Designing a minibinder against a streptococcal YcaO protein

The target was a YcaO domain-containing protein from Streptococcus, and the sequence used may represent a single domain. The site was a largely helical surface, with exposed aromatic and aliphatic side chains bordered by more polar loops.

Target sequence: MWKGIAEIFERDAFQYIWRRQLSCPKIDIDENSELKVFFDKYIKSPNIEFSIYKMELDWNVPAVFGVAKFPNGGCVVGASVRRTWIEACKKILVELSQSVIGYAALIFDPKRENIVDYSLIIEYQDHSLLYLSDGMSTYLTFLDNGERFTLPDELIVENDKEIAEYFIDAVRRIGKEAYFVDVTSKELSSLNWLVGKTIIPSMLDIEPNFVKYLEANRLAEIDKNLIDLGLRTEKELGNPQPTVPHPFP

Starting minibinder, 67 residues: EYELTLDEILEIFDKYGSPSEEFKEDVAETFEEFAEKHGTDILTLGELFDLLEEVFEKRKKRKEEKQ

The predicted pose of the binder on its target:
Amino acid sequence: MWKGIAEIFERDAFQYIWRRQLSCPKIDIDENSELKVFFDKYIKSPNIEFSIYKMELDWNVPAVFGVAKFPNGGCVVGASVRRTWIEACKKILVELSQSVIGYAALIFDPKRENIVDYSLIIEYQDHSLLYLSDGMSTYLTFLDNGERFTLPDELIVENDKEIAEYFIDAVRRIGKEAYFVDVTSKELSSLNWLVGKTIIPSMLDIEPNFVKYLEANRLAEIDKNLIDLGLRTEKELGNPQPTVPHPFP
Amino acid sequence: EYELTLDEILEIFDKYGSPSEEFKEDVAETFEEFAEKHGTDILTLGELFDLLEEVFEKRKKRKEEKQ
């Protein structure tokens, strides 16, 4: 259940940051010894540049925007929401690395065609394929305005019940409710498996078509909440809309 | 998760719209060479990226020899 809420928060956060073209404080992997050890041992590769940015939304849960950039200037991106900053950062590094590996045949193909007609972006995978193209990471430079975020000391929480309560409380802090819908097939139910889908009405989601517009009420709600919390200014929220499709898969 | 067996590597390829069977065979061959040389049957994500670069260099050389 809490992983379903986290995924909804990931989509809400990155869609808002993208839609408003907002800069985010950069997390320096080298400044946290635990993160640096994890990165150096499991993730680091000579030709991939990893960047992690802090996303602050009104639900106040650790959230990061991640970018893995290739030598040709293309990239893959992702988002991660976790109870702690260190877990969010580790998770995003793993997800970015798996995306790089999964697209390796396309990344290393010297004859790969760049996508230049954005009206052809009609499926979720099309967005990822677009950003593998030469120089597409330049559309993400808005993220870094020089501000930095240092990870705080955090208590590790391993109890799923306590983590679930934390995420449910975060949903309720913004005046919403999470619903768990049982979608278990008969085959999985005969094996004592439970499969569920989490729904939070009125949250932002990923739009597969470049030309479609998503829930304007949630955008305005976040604008107001972040101004009220002192996290953003009205001027920041007036940035021009993006002229290119979003990079999220 | 962040240390992968060959089977787990092949599952990632299937998730992202599988390359050819020939490419998968090249990956498996290169993985076995790496595993024998280093005495391991798992790779980190960073090591896997290096292995894939080696696979592409082998394939590039094979194509050049046919010309």

Every structure and every verdict on binding below came from computation, and none was measured.

At the start, the binder's N-terminal loop lay against target F38, Y42 and V94, while helix 1 rested on target S99, I101, G102 and Y103. Helix 3 began with backbone hydrogen bonds to target Y42 and ran past I101 toward F108. Each mutant was made from the best design so far, the baseline, and compared with it. Mutations always refer to the binder.

The first mutant combined T44Q and K63Y. T44, just before helix 3, leaned on target Y42, and K63, late in that helix, had no steady partner. The pair underperformed in silico and was dropped. Q44 still touched target Y42, and Y63 reached target P110 and K111, so added contact was no guarantee of improvement. Threonine often caps the start of a helix, and losing such a cap may have been the cost.

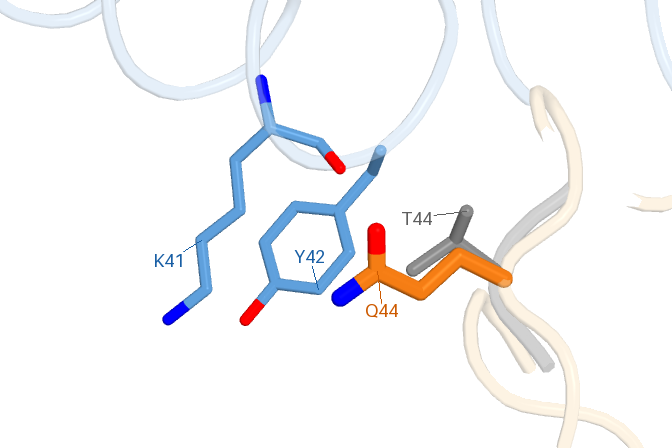
T44Q is shown near target K41 and Y42, with the old side chain gray, the new one orange and target residues blue. Each close-up shows one of several predicted models, with close polar atoms joined by dashes; the text follows the consensus of the predictions, so the two can differ.

G17S changed a helix 1 glycine that had no lasting contact with the target. It was predicted to bind far better and became the baseline. S17 hydrogen-bonded to the backbone of target G102 and nestled against Y103 and L106. Binder I12 and P19 gained contacts with target Q98 and A105, respectively, and binder E22 formed a salt bridge with target K111. Serine was probably small enough for this close approach while supplying a partner for an exposed backbone group.

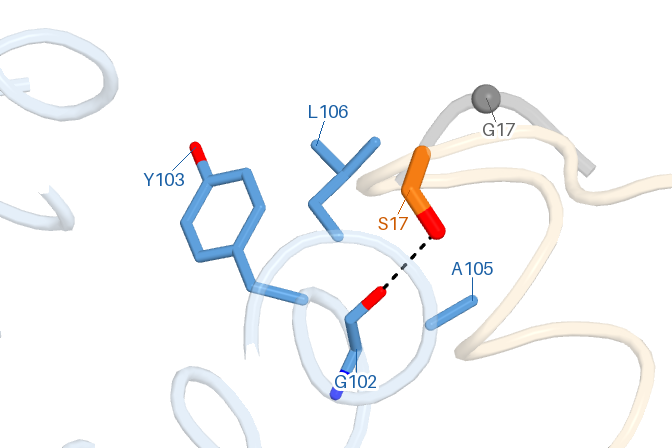
G17S is shown with target G102, Y103, A105 and L106.

Next came E3Y, Y16V, E22Y and R62Y. E3 touched target Y42, and Y16 covered target S99, G102 and Y103. E22, in helix 2, paired with target K111, which also lay near the like charge of binder R62. The mutant ranked far worse and was discarded. It could not be placed reliably on the target, so no new contacts could be read. Valine's short reach and poor fit to helices may have contributed, as may the lost salt bridge.

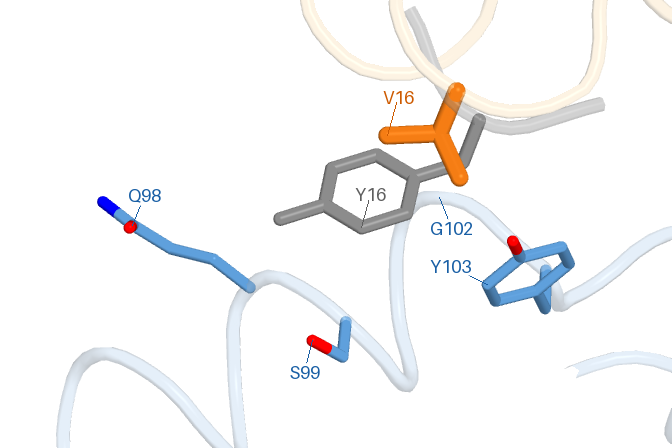
Y16V is shown with target Q98, S99, G102 and Y103.

F49I altered a helix 3 residue whose ring sat among target S45, I48, V100 and I101. Predicted binding was about the same, and the baseline stood. Isoleucine traded target I48 for S97, and binder D50 gained a hydrogen bond to target S45, while some contacts with target Q98 and the salt bridge to K111 disappeared. This mostly hydrophobic patch appeared to accept either side chain.

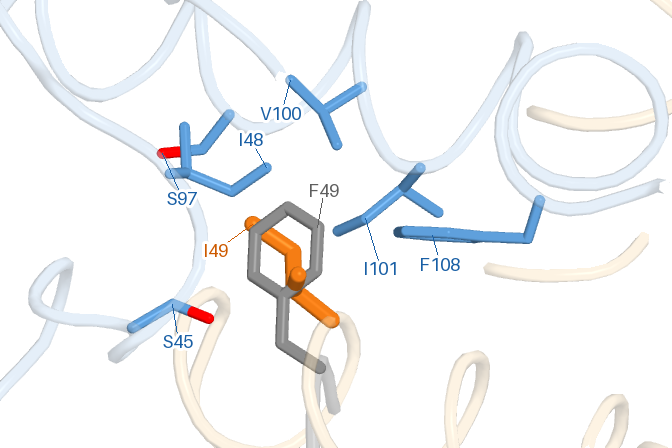
F49I is shown among target S45, I48, S97, V100, I101 and F108.

E21Q and E53A removed two negative charges. E21, in helix 2, had no regular partner, whereas E53, in helix 3, hydrogen-bonded to target N47. The combination was computed to be unfavorable and was not kept. Q21 stayed off the interface, A53 only grazed target N47, and binder F56 lost touch with target D109 and P110. The missing hydrogen bond was a plausible cause, though it was not tested alone.

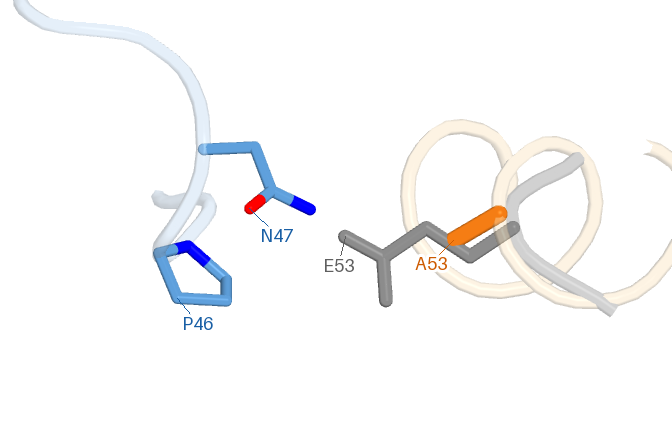
E53A is shown beside target P46 and N47.

E53A was then paired with K63E. In this baseline E53 bonded to target N47, while K63 bonded to the backbone of target P110 and lay against K111. The mutant was predicted to bind worse, leaving the baseline unchanged. E63 made a salt bridge with target K111, but A53 again scarcely reached target N47. Two setbacks sharing one mutation suggested that alanine was too short here.

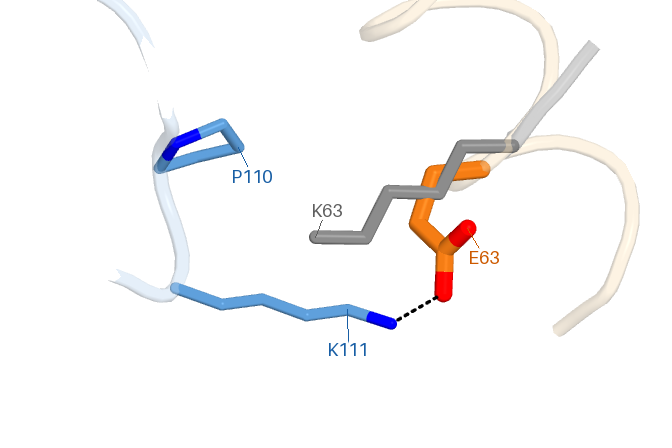
K63E is shown beside target P110 and K111.

Another mutant carried E1S, Y2E, F49I and K63R. E1 had a backbone hydrogen bond to target Q98, and Y2 touched target F38, Y42 and V94. F49 occupied the patch around target V100, and K63 met target P110 and K111. This set outperformed the baseline in silico, and all four mutations were carried forward. S1 kept the backbone bond, E2 retained target F38 and Y42, and I49 again reached target S97, with binder D50 bonding to target S45. R63 sat near the like charge of target K111. F49I alone had been neutral, and the contacts did not readily explain the gain.

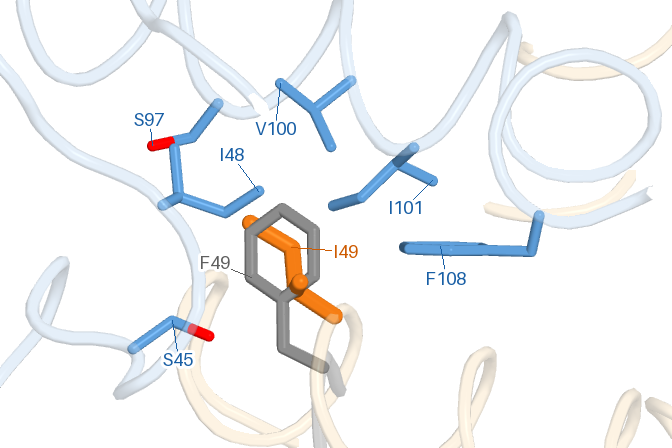
F49I is shown in this combination with target S45, I48, S97, V100, I101 and F108.

K61E reversed a charge in helix 3 at a position with no steady target contact. The ranking hardly moved, and lysine was retained. E61 found no partner either, as would be expected for a side chain outside the interface.

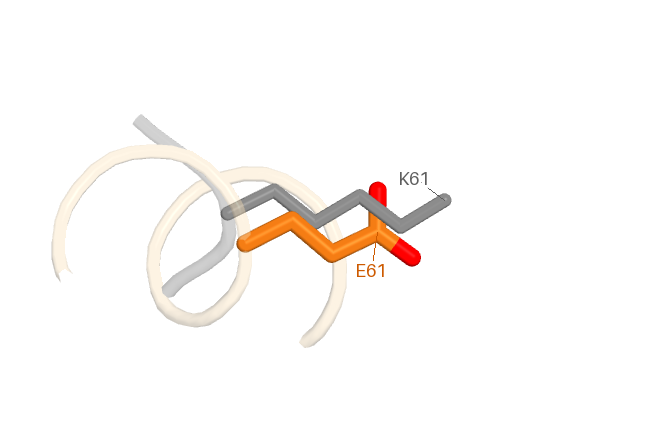
K61E is shown with no target residue close enough to draw.

S17L, F23Y, G46W and I49Q were tried together. S17 bonded to target G102, F23 in helix 2 touched target A105, and G46 shared a backbone hydrogen bond with target Y42. I49 contacted target S45, S97, V100 and I101. The result was computed to be highly unfavorable, with no dependable binding position, and was rejected. Enlarging two small residues close to the target backbone could have caused clashes, and glutamine probably suited the hydrophobic patch poorly, but the effects could not be separated.

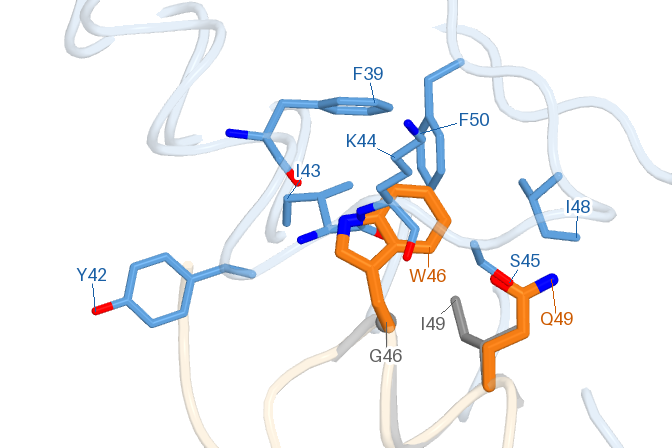
I49Q and G46W are laid onto the earlier design's pose, near target Y42, I43, K44, S45 and I48.

E2H and T44Y placed rings in two binder loops. E2 had touched target F38 and Y42, and T44 had touched that same tyrosine. The mutant underperformed by a wide margin in silico and was set aside. Both positions kept their contacts and Y44 added target K41, while binder I12 lost target Q98. These small shifts hardly accounted for so large a drop, although a second setback involving T44 fitted the proposed capping role.

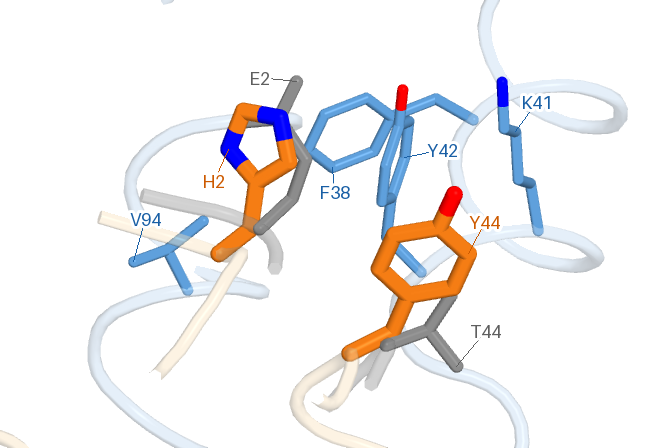
E2H and T44Y are shown with target F38, K41, Y42 and V94.

The next set was E3M, F13Y, Y16L and E53W. E3 rested on target Y42, F13 on target I101, and Y16 on target S99, G102 and Y103. E53 bonded to target N47 and touched F108. The mutant ranked about level with the baseline and was not adopted. M3 kept its contact, Y13 hydrogen-bonded to the backbone of target I101, and L16 still covered target G102 and Y103. W53 preserved a hydrogen bond to target N47 and added I48 and P71. Unlike alanine, tryptophan offered both reach and a polar group, which may explain why it was tolerated.

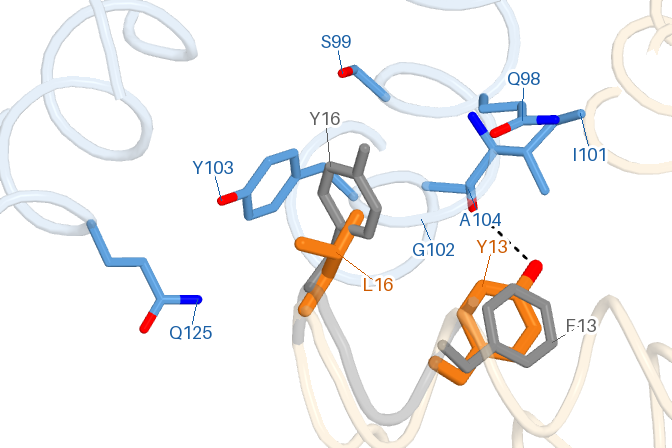
Y16L and F13Y are shown with target S99, I101, G102, Y103 and Q125.

E2Y, Y16H, L45Y and E53A followed. E2 lay on target F38 and Y42, Y16 on target S99, G102 and Y103, and E53 on target N47 and F108. L45, opening helix 3, had a backbone bond to target Y42 and touched V94, S97 and I101. Predicted binding worsened, so the baseline held. Y2 regained target V94, and Y45 added target I43 and a hydrogen bond to Q98. However, H16 lost target S99, A53 lost target N47, and binder S1 lost its bond to target Q98. E53A was again a suspect, though the other mutations could have shared the blame.

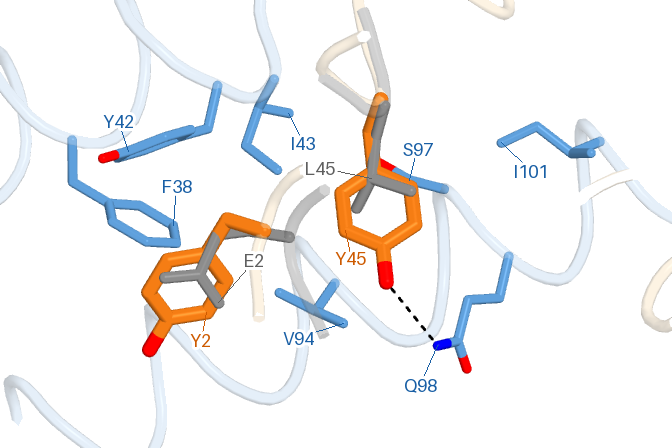
L45Y and E2Y are shown with target F38, Y42, I43, V94, S97, Q98 and I101.

I12L and F56Q changed helices 1 and 3. I12 contacted target Q98 and I101, and F56 lay against target F108 and D109. The pair ranked better and became the baseline. L12 kept the same partners, while Q56 stayed against target F108 and hydrogen-bonded to the backbone of A105. Binder I49 also gained target I48 and F108. As with S17, pairing a polar side chain with the target backbone may have helped, though leucine's preference for helices could also have mattered.

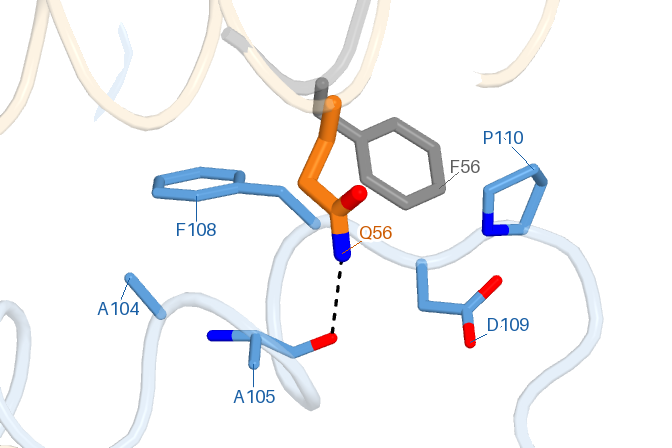
F56Q is shown with target A104, A105, F108, D109 and P110.

E2K, I9E, F23W and R63M were spread across the binder. E2 touched target F38 and Y42, I9 just brushed target I101, F23 met target A105, and R63 now had a salt bridge with target D109. The mutant was predicted to bind far worse and was dropped. No trustworthy arrangement of the complex emerged. A charge at position 9 or extra bulk at 23 might have disturbed the packing of the binder's helices, and methionine could not keep the salt bridge.

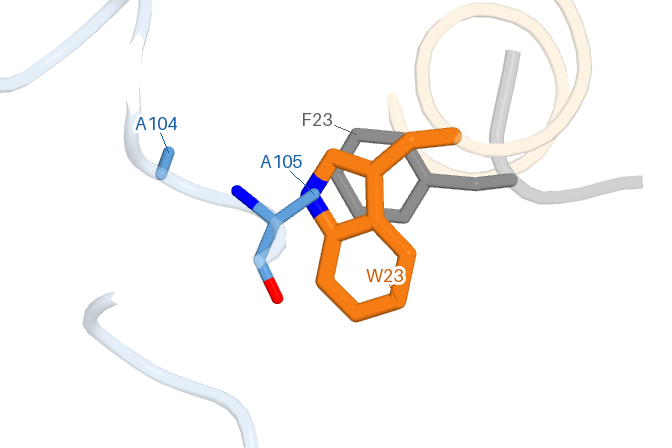
F23W is shown beside target A104 and A105.

E3L and G46I changed two neighbors of target Y42, which E3 leaned on and G46 bonded to backbone to backbone. The mutant ranked far worse and was not kept. The model gave it no reliable position on the target. Since a hydrophobic methionine had been tolerated at position 3, G46I was the likelier cause. Both bulky replacements of G46 had come in mutants that lost a clear pose, suggesting little room for a side chain.

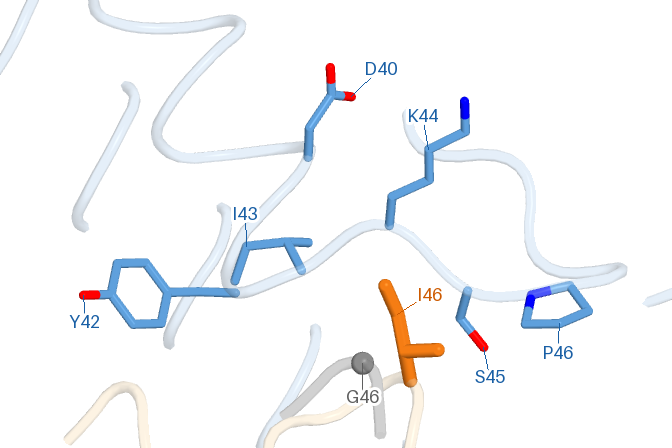
G46I is shown with target D40, Y42, I43, K44, S45 and P46.

L45G removed a side chain that lay against target V94, S97, Q98 and I101. It was computed to be unfavorable, and leucine stayed. G45 kept the backbone bond to target Y42 but none of the packing, and binder I49 lost target I48, S97 and I101. This single mutation suggested that leucine both covered hydrophobic surface and helped seat the next turn of helix 3.

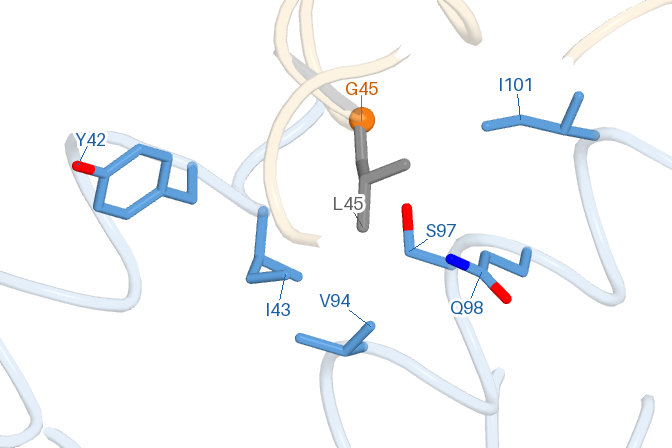
L45G is shown with target Y42, I43, V94, S97, Q98 and I101.

The best design overall carried E1S, Y2E, I12L, G17S, F49I, F56Q and K63R. It ranked far better than the start, and its interface was predicted with confidence.

Final sequence: SEELTLDEILELFDKYSSPSEEFKEDVAETFEEFAEKHGTDILTLGELIDLLEEVQEKRKKRREEKQ

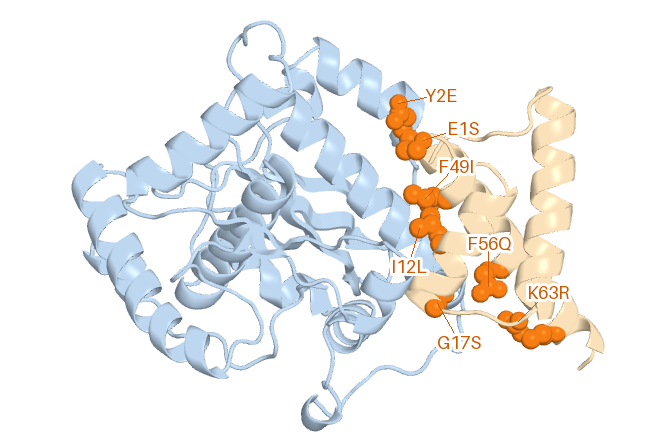
The whole final complex is shown with the target pale blue, the binder pale orange and the side chains that differ from the start as orange spheres.

For this target, the predictions favored a hydrophobic center, with binder L12, F13, L45, L48, I49 and L52 gathered around target I101. Position 45 needed a packing side chain such as leucine, while 49 accepted isoleucine or phenylalanine. Around that center they favored hydrogen bonds to the target backbone. Serine at binder position 17, bonding to target G102, had the clearest support. The backbones of binder L45 and G46 held target Y42, and binder Q56, tested only alongside I12L, reached target A105. Position 53 did best with a side chain able to hydrogen-bond to target N47.

The predictions argued against glycine at binder position 45 and, on the less direct evidence of combined mutations, against bulk at 17 or 46, alanine at 53 and replacement of T44. Adding large aromatic residues brought no predicted gain, even where they touched more of the target.